Mutating a nanobody against an Acinetobacter thioredoxin family protein

Target, a thioredoxin family protein from Acinetobacter: MSEITVLTLDNFSSAIRGEDHLDEQIAIIFFSASWCQPCKNMKLVFQKAVENMSGSKVNFGIVDIAQSPNLAQQYGIKSVPSIAIFKASELVKVIAGETTFSHLMDEFKQVFNEVR

Starting nanobody, numbered sequentially along the chain: QVQLQESGGGLVQPGGSLRLSCAASGSIGRIAVMGWYRQTPGNQRELVATISSDGITDYADSLKGRFTISRENAENTVYLQMNSLKPEDTAIYYCKYFVYKTPGLIDFYWGQGTQVTVSS

Every structure here, and every gain, loss or tie, is a computed estimate rather than a measurement.

1. The first template, the design each mutant must beat, is the starting nanobody. Its Phe98, in CDR3, rests against target Trp35 and Ile65. What does Phe98 to Val do?

Prediction: The mutant is predicted to bind far worse, with no reliable placement on the target, and is dropped. Valine is probably too short to fill the ring's space.

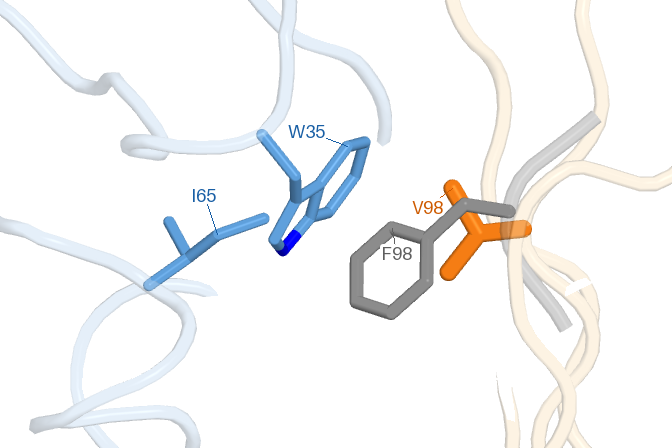
Phe98 to Val beside target Trp35 and Ile65, with the old side chain gray, the new one orange and target residues blue. These views use one predicted model apiece and draw its polar contacts as dashes; only those that persist from model to model count as bonds in the text.

2. Binder Ala32 in CDR1 grazes target Trp35, while Phe108 in CDR3 lies against target Ile65, Ile77, Lys78 and Ser79, with a backbone hydrogen bond to Lys78. What follows from Ala32 to Val, Phe98 to Trp and Phe108 to Ala together?

Prediction: The trio scores far below the template and yields no trustworthy complex. Removing the ring at 108 is a plausible cause, but the mutations cannot be judged separately.

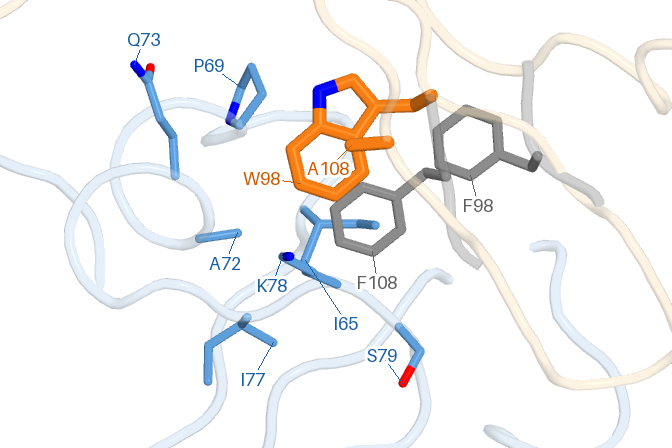
Phe108 to Ala and Phe98 to Trp, with target residues including Ile65, Ile77, Lys78 and Ser79.

3. In CDR3, Tyr100 brushes target Pro38, and Gly104 shares a backbone hydrogen bond with target Glu98. How does the binder fare with Phe98 to His, Tyr100 to Glu and Gly104 to Ile?

Prediction: It comes out far behind, its position on the target uncertain. Polarity at 98 or 100 could be responsible, as could losing glycine's backbone freedom.

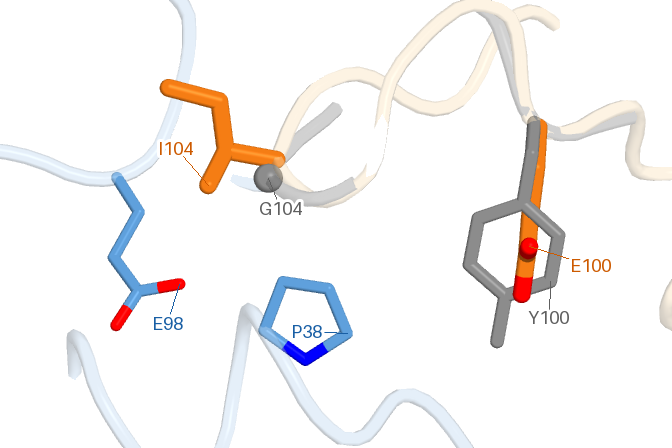
Gly104 to Ile and Tyr100 to Glu, overlaid on the template's pose near target Pro38 and Glu98.

4. Binder Ala32 and Phe98 border target Trp35, and Phe108 covers target Ile65 and Ile77 through Ser79. What about Ala32 to Met, Phe98 to Ile and Phe108 to Tyr?

Prediction: The set is predicted to be very harmful, and no dependable pose emerges. Both aromatic contacts change at once, so the cause is unclear.

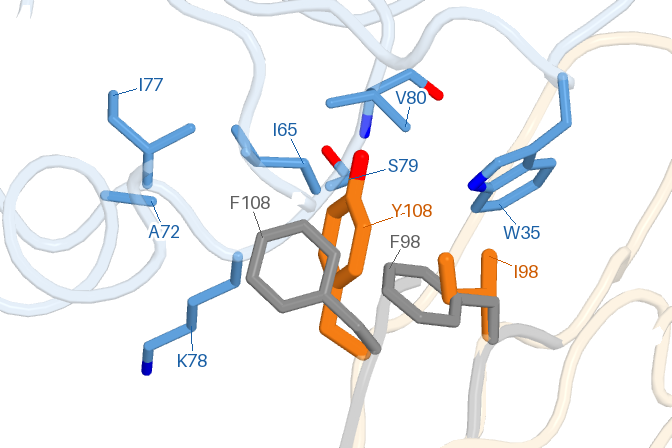
Phe108 to Tyr and Phe98 to Ile, overlaid on the template's pose near target Trp35, Ile65 and Ile77 through Val80.

5. What does Phe98 to Ile do alone, at the binder's contact with target Trp35 and Ile65?

Prediction: It scores far below the template, again without a convincing pose. This mutation alone could account for round 4, and suggests that a branched hydrophobic chain cannot substitute for the flat ring.

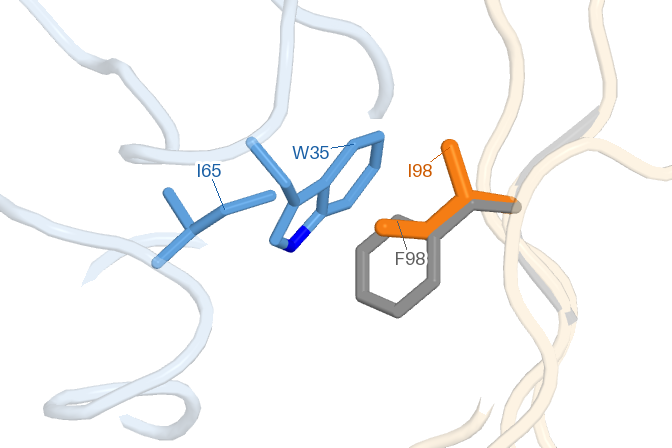
Phe98 to Ile, overlaid on the template's pose beside target Trp35 and Ile65.

6. Ile106 in CDR3 nestles against target Trp35, Cys36 and Val80, and their backbones link it to Val80 by a hydrogen bond. What is the effect of Ile106 to Phe?

Prediction: The mutant is predicted to bind much worse and has no clear docking position. The ring may be too large for this niche, pushing the paired backbones apart.

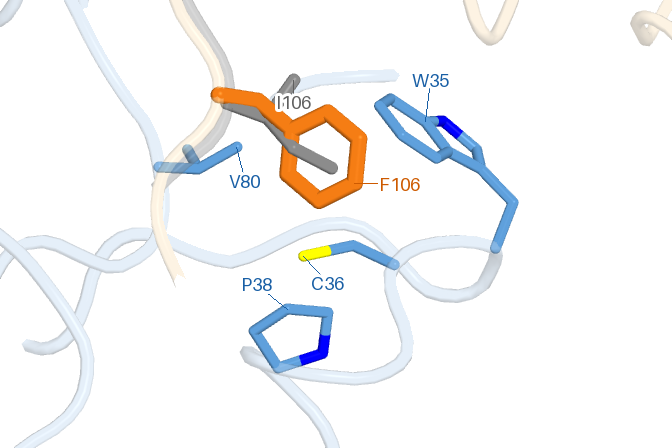
Ile106 to Phe among target Trp35, Cys36, Pro38 and Val80.

7. Val33 in CDR1 leans on target Trp35. How does Val33 to Phe compare?

Prediction: The mutation is predicted to be harmless but no help, so the template stays. Phenylalanine still meets Trp35, and its extra bulk finds no new partner.

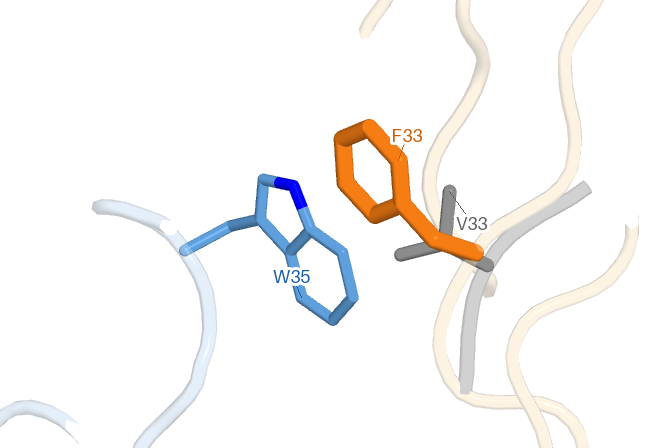
Val33 to Phe next to target Trp35.

8. Binder Phe108 touches target Ile65, Ile77, Lys78 and Ser79. What happens with Phe108 to Trp?

Prediction: This mutant is predicted to bind far better and becomes the template. Trp108 keeps those neighbors and reaches target Val80, while binder Asp107 settles against target Ser79. The backbone hydrogen bond to Lys78 disappears, but fuller coverage by the larger ring probably outweighs it.

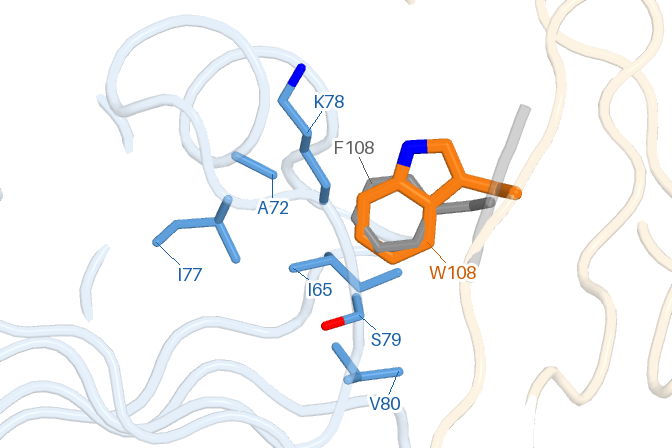
Phe108 to Trp with target Ile65, Ala72 and Ile77 through Val80.

9. With Trp108 in place, what does Phe98 to Leu do to the binder's contact with target Trp35 and Ile65?

Prediction: Leucine comes out far behind, leaving no credible complex. As with valine and isoleucine, hydrophobicity alone seems insufficient.

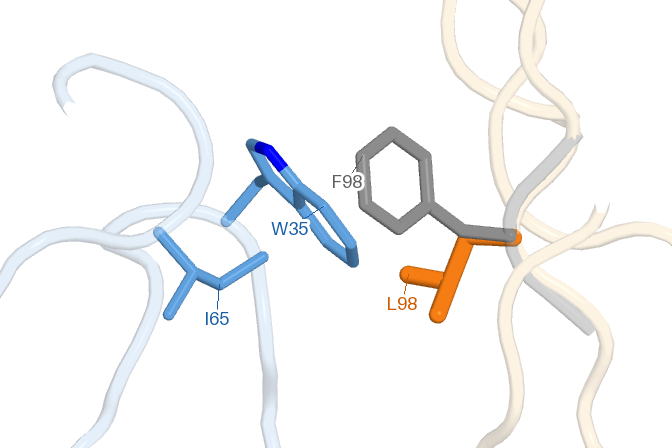
Phe98 to Leu, overlaid on the template's pose beside target Trp35 and Ile65.

10. Binder Val33 still rests on target Trp35. How does Val33 to Phe fare in the Trp108 template?

Prediction: Here it scores below the template and is set aside. Phe33 touches Trp35 as in round 7, so the contacts do not explain the difference. A mutation's effect may depend on its background.

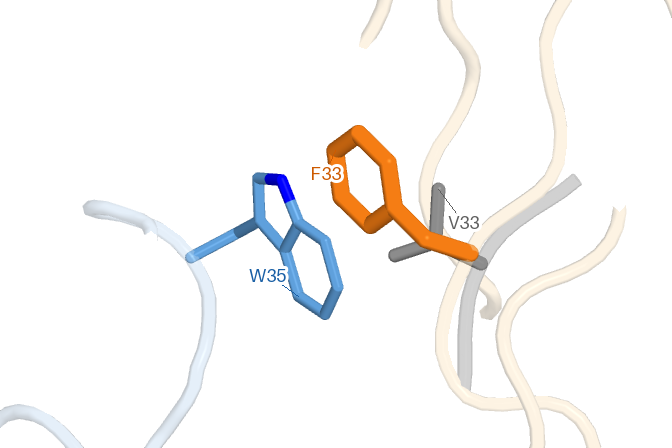
Val33 to Phe alongside target Trp35.

11. Pro103 in CDR3 makes only glancing contact with target Pro38. What comes of Pro103 to Glu?

Prediction: The mutation is predicted to be harmful. Glu103 finds no lasting partner, and binder Ile106 loses a contact it has with target Pro38 in the template. Proline's rigidity may help hold the loop in shape.

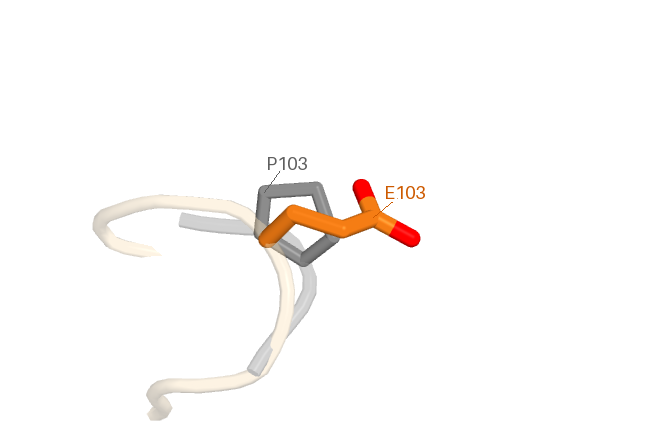
Pro103 to Glu, with no target residue close enough to be drawn.

12. Binder Phe98 sits against target Trp35 and Ile65. What about Phe98 to Tyr?

Prediction: Tyrosine comes out ahead and joins the template. It touches the same residues, presumably because it preserves the flat ring. No new hydrogen bond appears, so the contacts leave the gain unexplained.

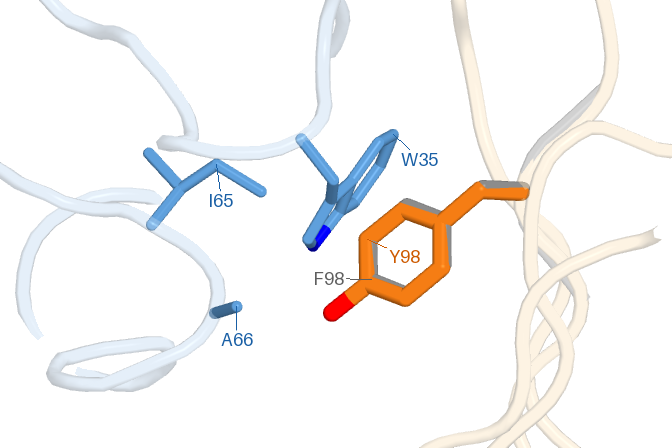
Phe98 to Tyr with target Trp35, Ile65 and Ala66.

13. Leu105 in CDR3 now lies against target Ser79 and Ala96. Does Leu105 to Ile change anything?

Prediction: The mutant scores about level, and leucine stays. Ile105 trades those neighbors for target Gly97, suggesting that this spot tolerates different hydrophobic shapes.

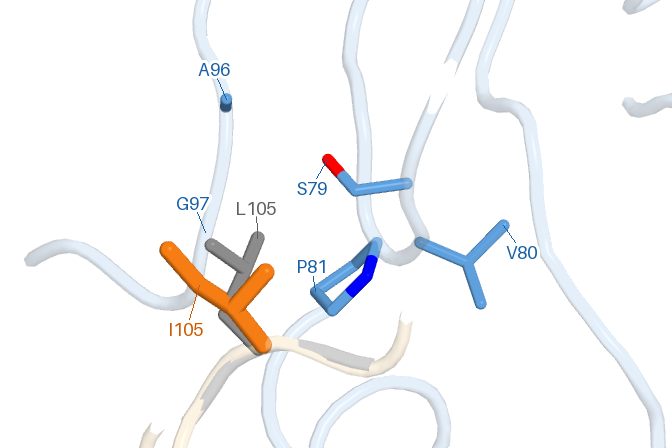
Leu105 to Ile near target Ser79, Ala96 and Gly97.

14. Binder Tyr98 spans target Trp35 and Ile65. What is the result of Tyr98 to Asp?

Prediction: The mutant is predicted to bind worse and is not kept. Asp98 touches Trp35 but not Ile65. Binder Ala32 gains contact with Trp35, while framework Tyr37 loses its hydrogen bond to the backbone of target Ala66. A short, charged group likely suits this hydrophobic patch poorly, though why it costs less than the earlier aliphatic replacements is unclear.

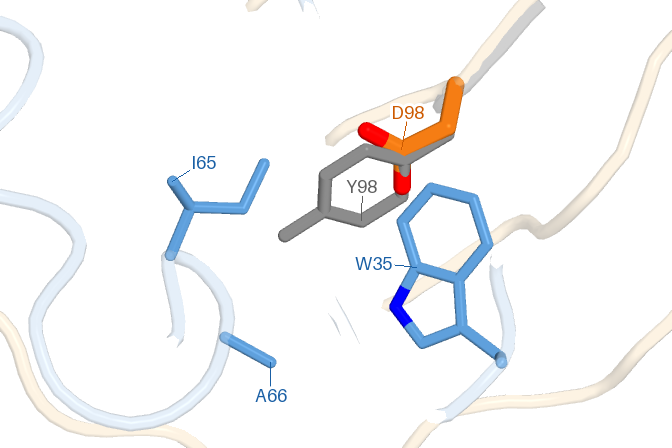
Tyr98 to Asp with target Trp35, Ile65 and Ala66.

15. Binder Ile106 is surrounded by target Trp35, Cys36, Pro38 and Val80. How does Ile106 to Arg fare?

Prediction: It scores far below the template and cannot be placed reliably. Like phenylalanine, arginine is probably too big, and it also brings charge into a nonpolar niche.

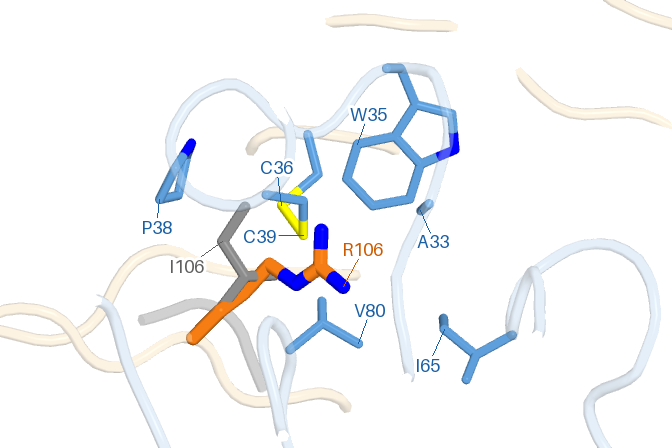
Ile106 to Arg, overlaid on the template's pose among target residues including Trp35, Cys36, Pro38 and Val80.

16. Lys101 in CDR3 has no consistent contact with the target. What does Lys101 to Arg do?

Prediction: The two come out about even, and lysine remains. Arginine also stays clear of the target and keeps the charge, so little seems to change.

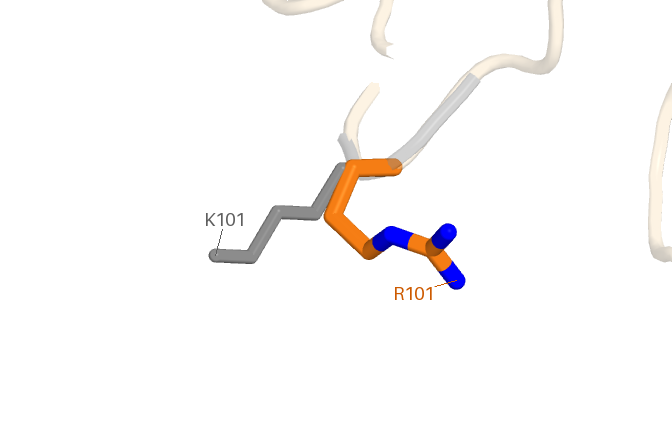
Lys101 to Arg, with no target residue within drawing range.

17. At the contact between binder Val33 and target Trp35, what follows from Val33 to Ile?

Prediction: The mutant falls behind the template, although Ile33 still meets Trp35. Together with the phenylalanine rounds, this suggests that added bulk here brings no benefit.

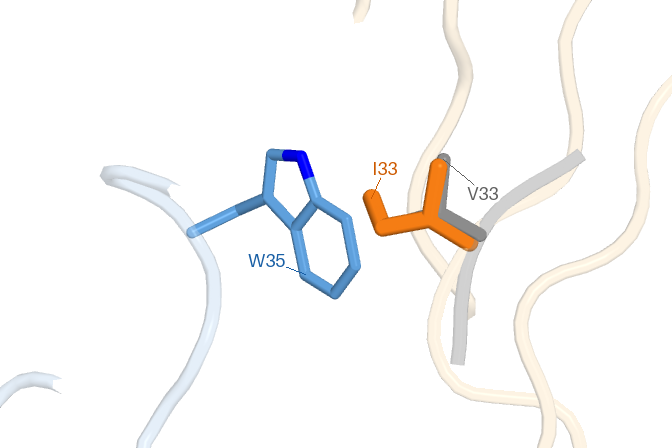
Val33 to Ile beside target Trp35.

18. Binder Val33 touches target Trp35, Ile56 in CDR2 has no stable target contact, and Leu105 meets target Ser79 and Ala96. What about Val33 to Ser, Ile56 to Asp and Leu105 to Met together?

Prediction: The combination is predicted to be helpful, and all three enter the template. Ser33 stays on Trp35, Asp56 remains off the target, and Met105 adds Gly97 to leucine's neighbors. Binder Ala32 and Tyr37 now press on target Trp35 and Ala66 respectively, and binder Asp58 hydrogen-bonds to target Gln67. A smaller residue at 33 may permit a closer approach, and flexible methionine may spread further, but no single mutation can be credited.

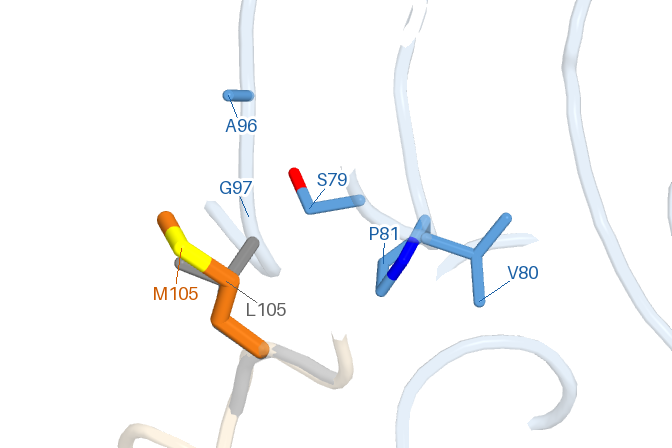
Leu105 to Met with target Ser79, Val80, Pro81, Ala96 and Gly97.

19. Binder Trp108 covers target Ile65 and Ile77 through Val80. What happens with Trp108 to Leu?

Prediction: The mutant is predicted to bind far worse, so tryptophan stays. Leu108 touches only Ile65 and Lys78, and binder Ile106 slips off target Trp35. The backbone hydrogen bond to Lys78 returns, suggesting again that broad coverage matters more than that bond.

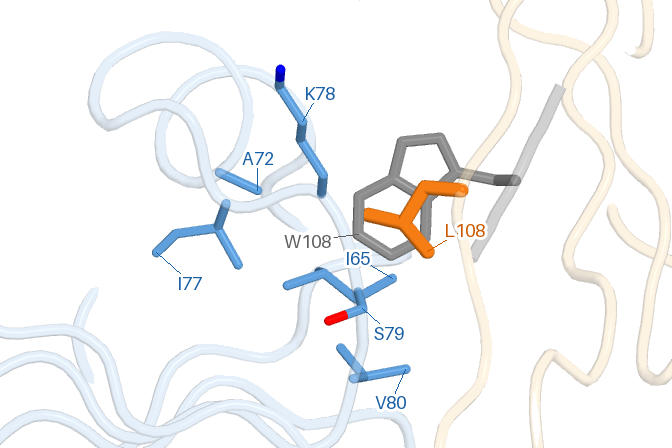
Trp108 to Leu with target Ile65, Ala72 and Ile77 through Val80.

The best design is the round 18 template, which carries Ser33, Asp56, Tyr98, Met105 and Trp108. It is predicted to bind far better than the starting nanobody, with a confidently modelled interface.

Final sequence: QVQLQESGGGLVQPGGSLRLSCAASGSIGRIASMGWYRQTPGNQRELVATISSDGDTDYADSLKGRFTISRENAENTVYLQMNSLKPEDTAIYYCKYYVYKTPGMIDWYWGQGTQVTVSS

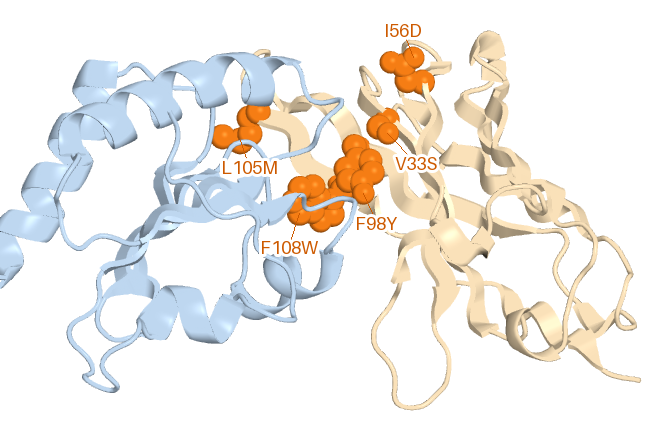
The final complex, with the target pale blue, the binder pale orange and side chains that differ from the start as orange spheres.

What does this target want from a binder? The predictions favor close hydrophobic packing by CDR3. Binder position 108 does best with tryptophan across target Ile65 and Ile77 through Val80. Position 98 calls for a flat ring against target Trp35 and Ile65, with tyrosine ahead of phenylalanine. Position 106 suits isoleucine, tucked among target Trp35, Cys36, Pro38 and Val80.

Around this core, the predictions favor keeping Pro103, and they accept leucine, isoleucine or methionine at 105 and a small residue at 33. The final model also has backbone hydrogen bonds from binder Gly104 and Ile106 to target Glu98 and Val80. Binder Tyr37, Gln44, Arg45, Asp58 and Trp110 meet target Ala66, Gln67, Pro69 and Asn70, though none of these binder residues is tested by mutation. The predictions argue against aliphatic or acidic residues at 98, larger or charged ones at 106, smaller ones at 108, and extra bulk at 33.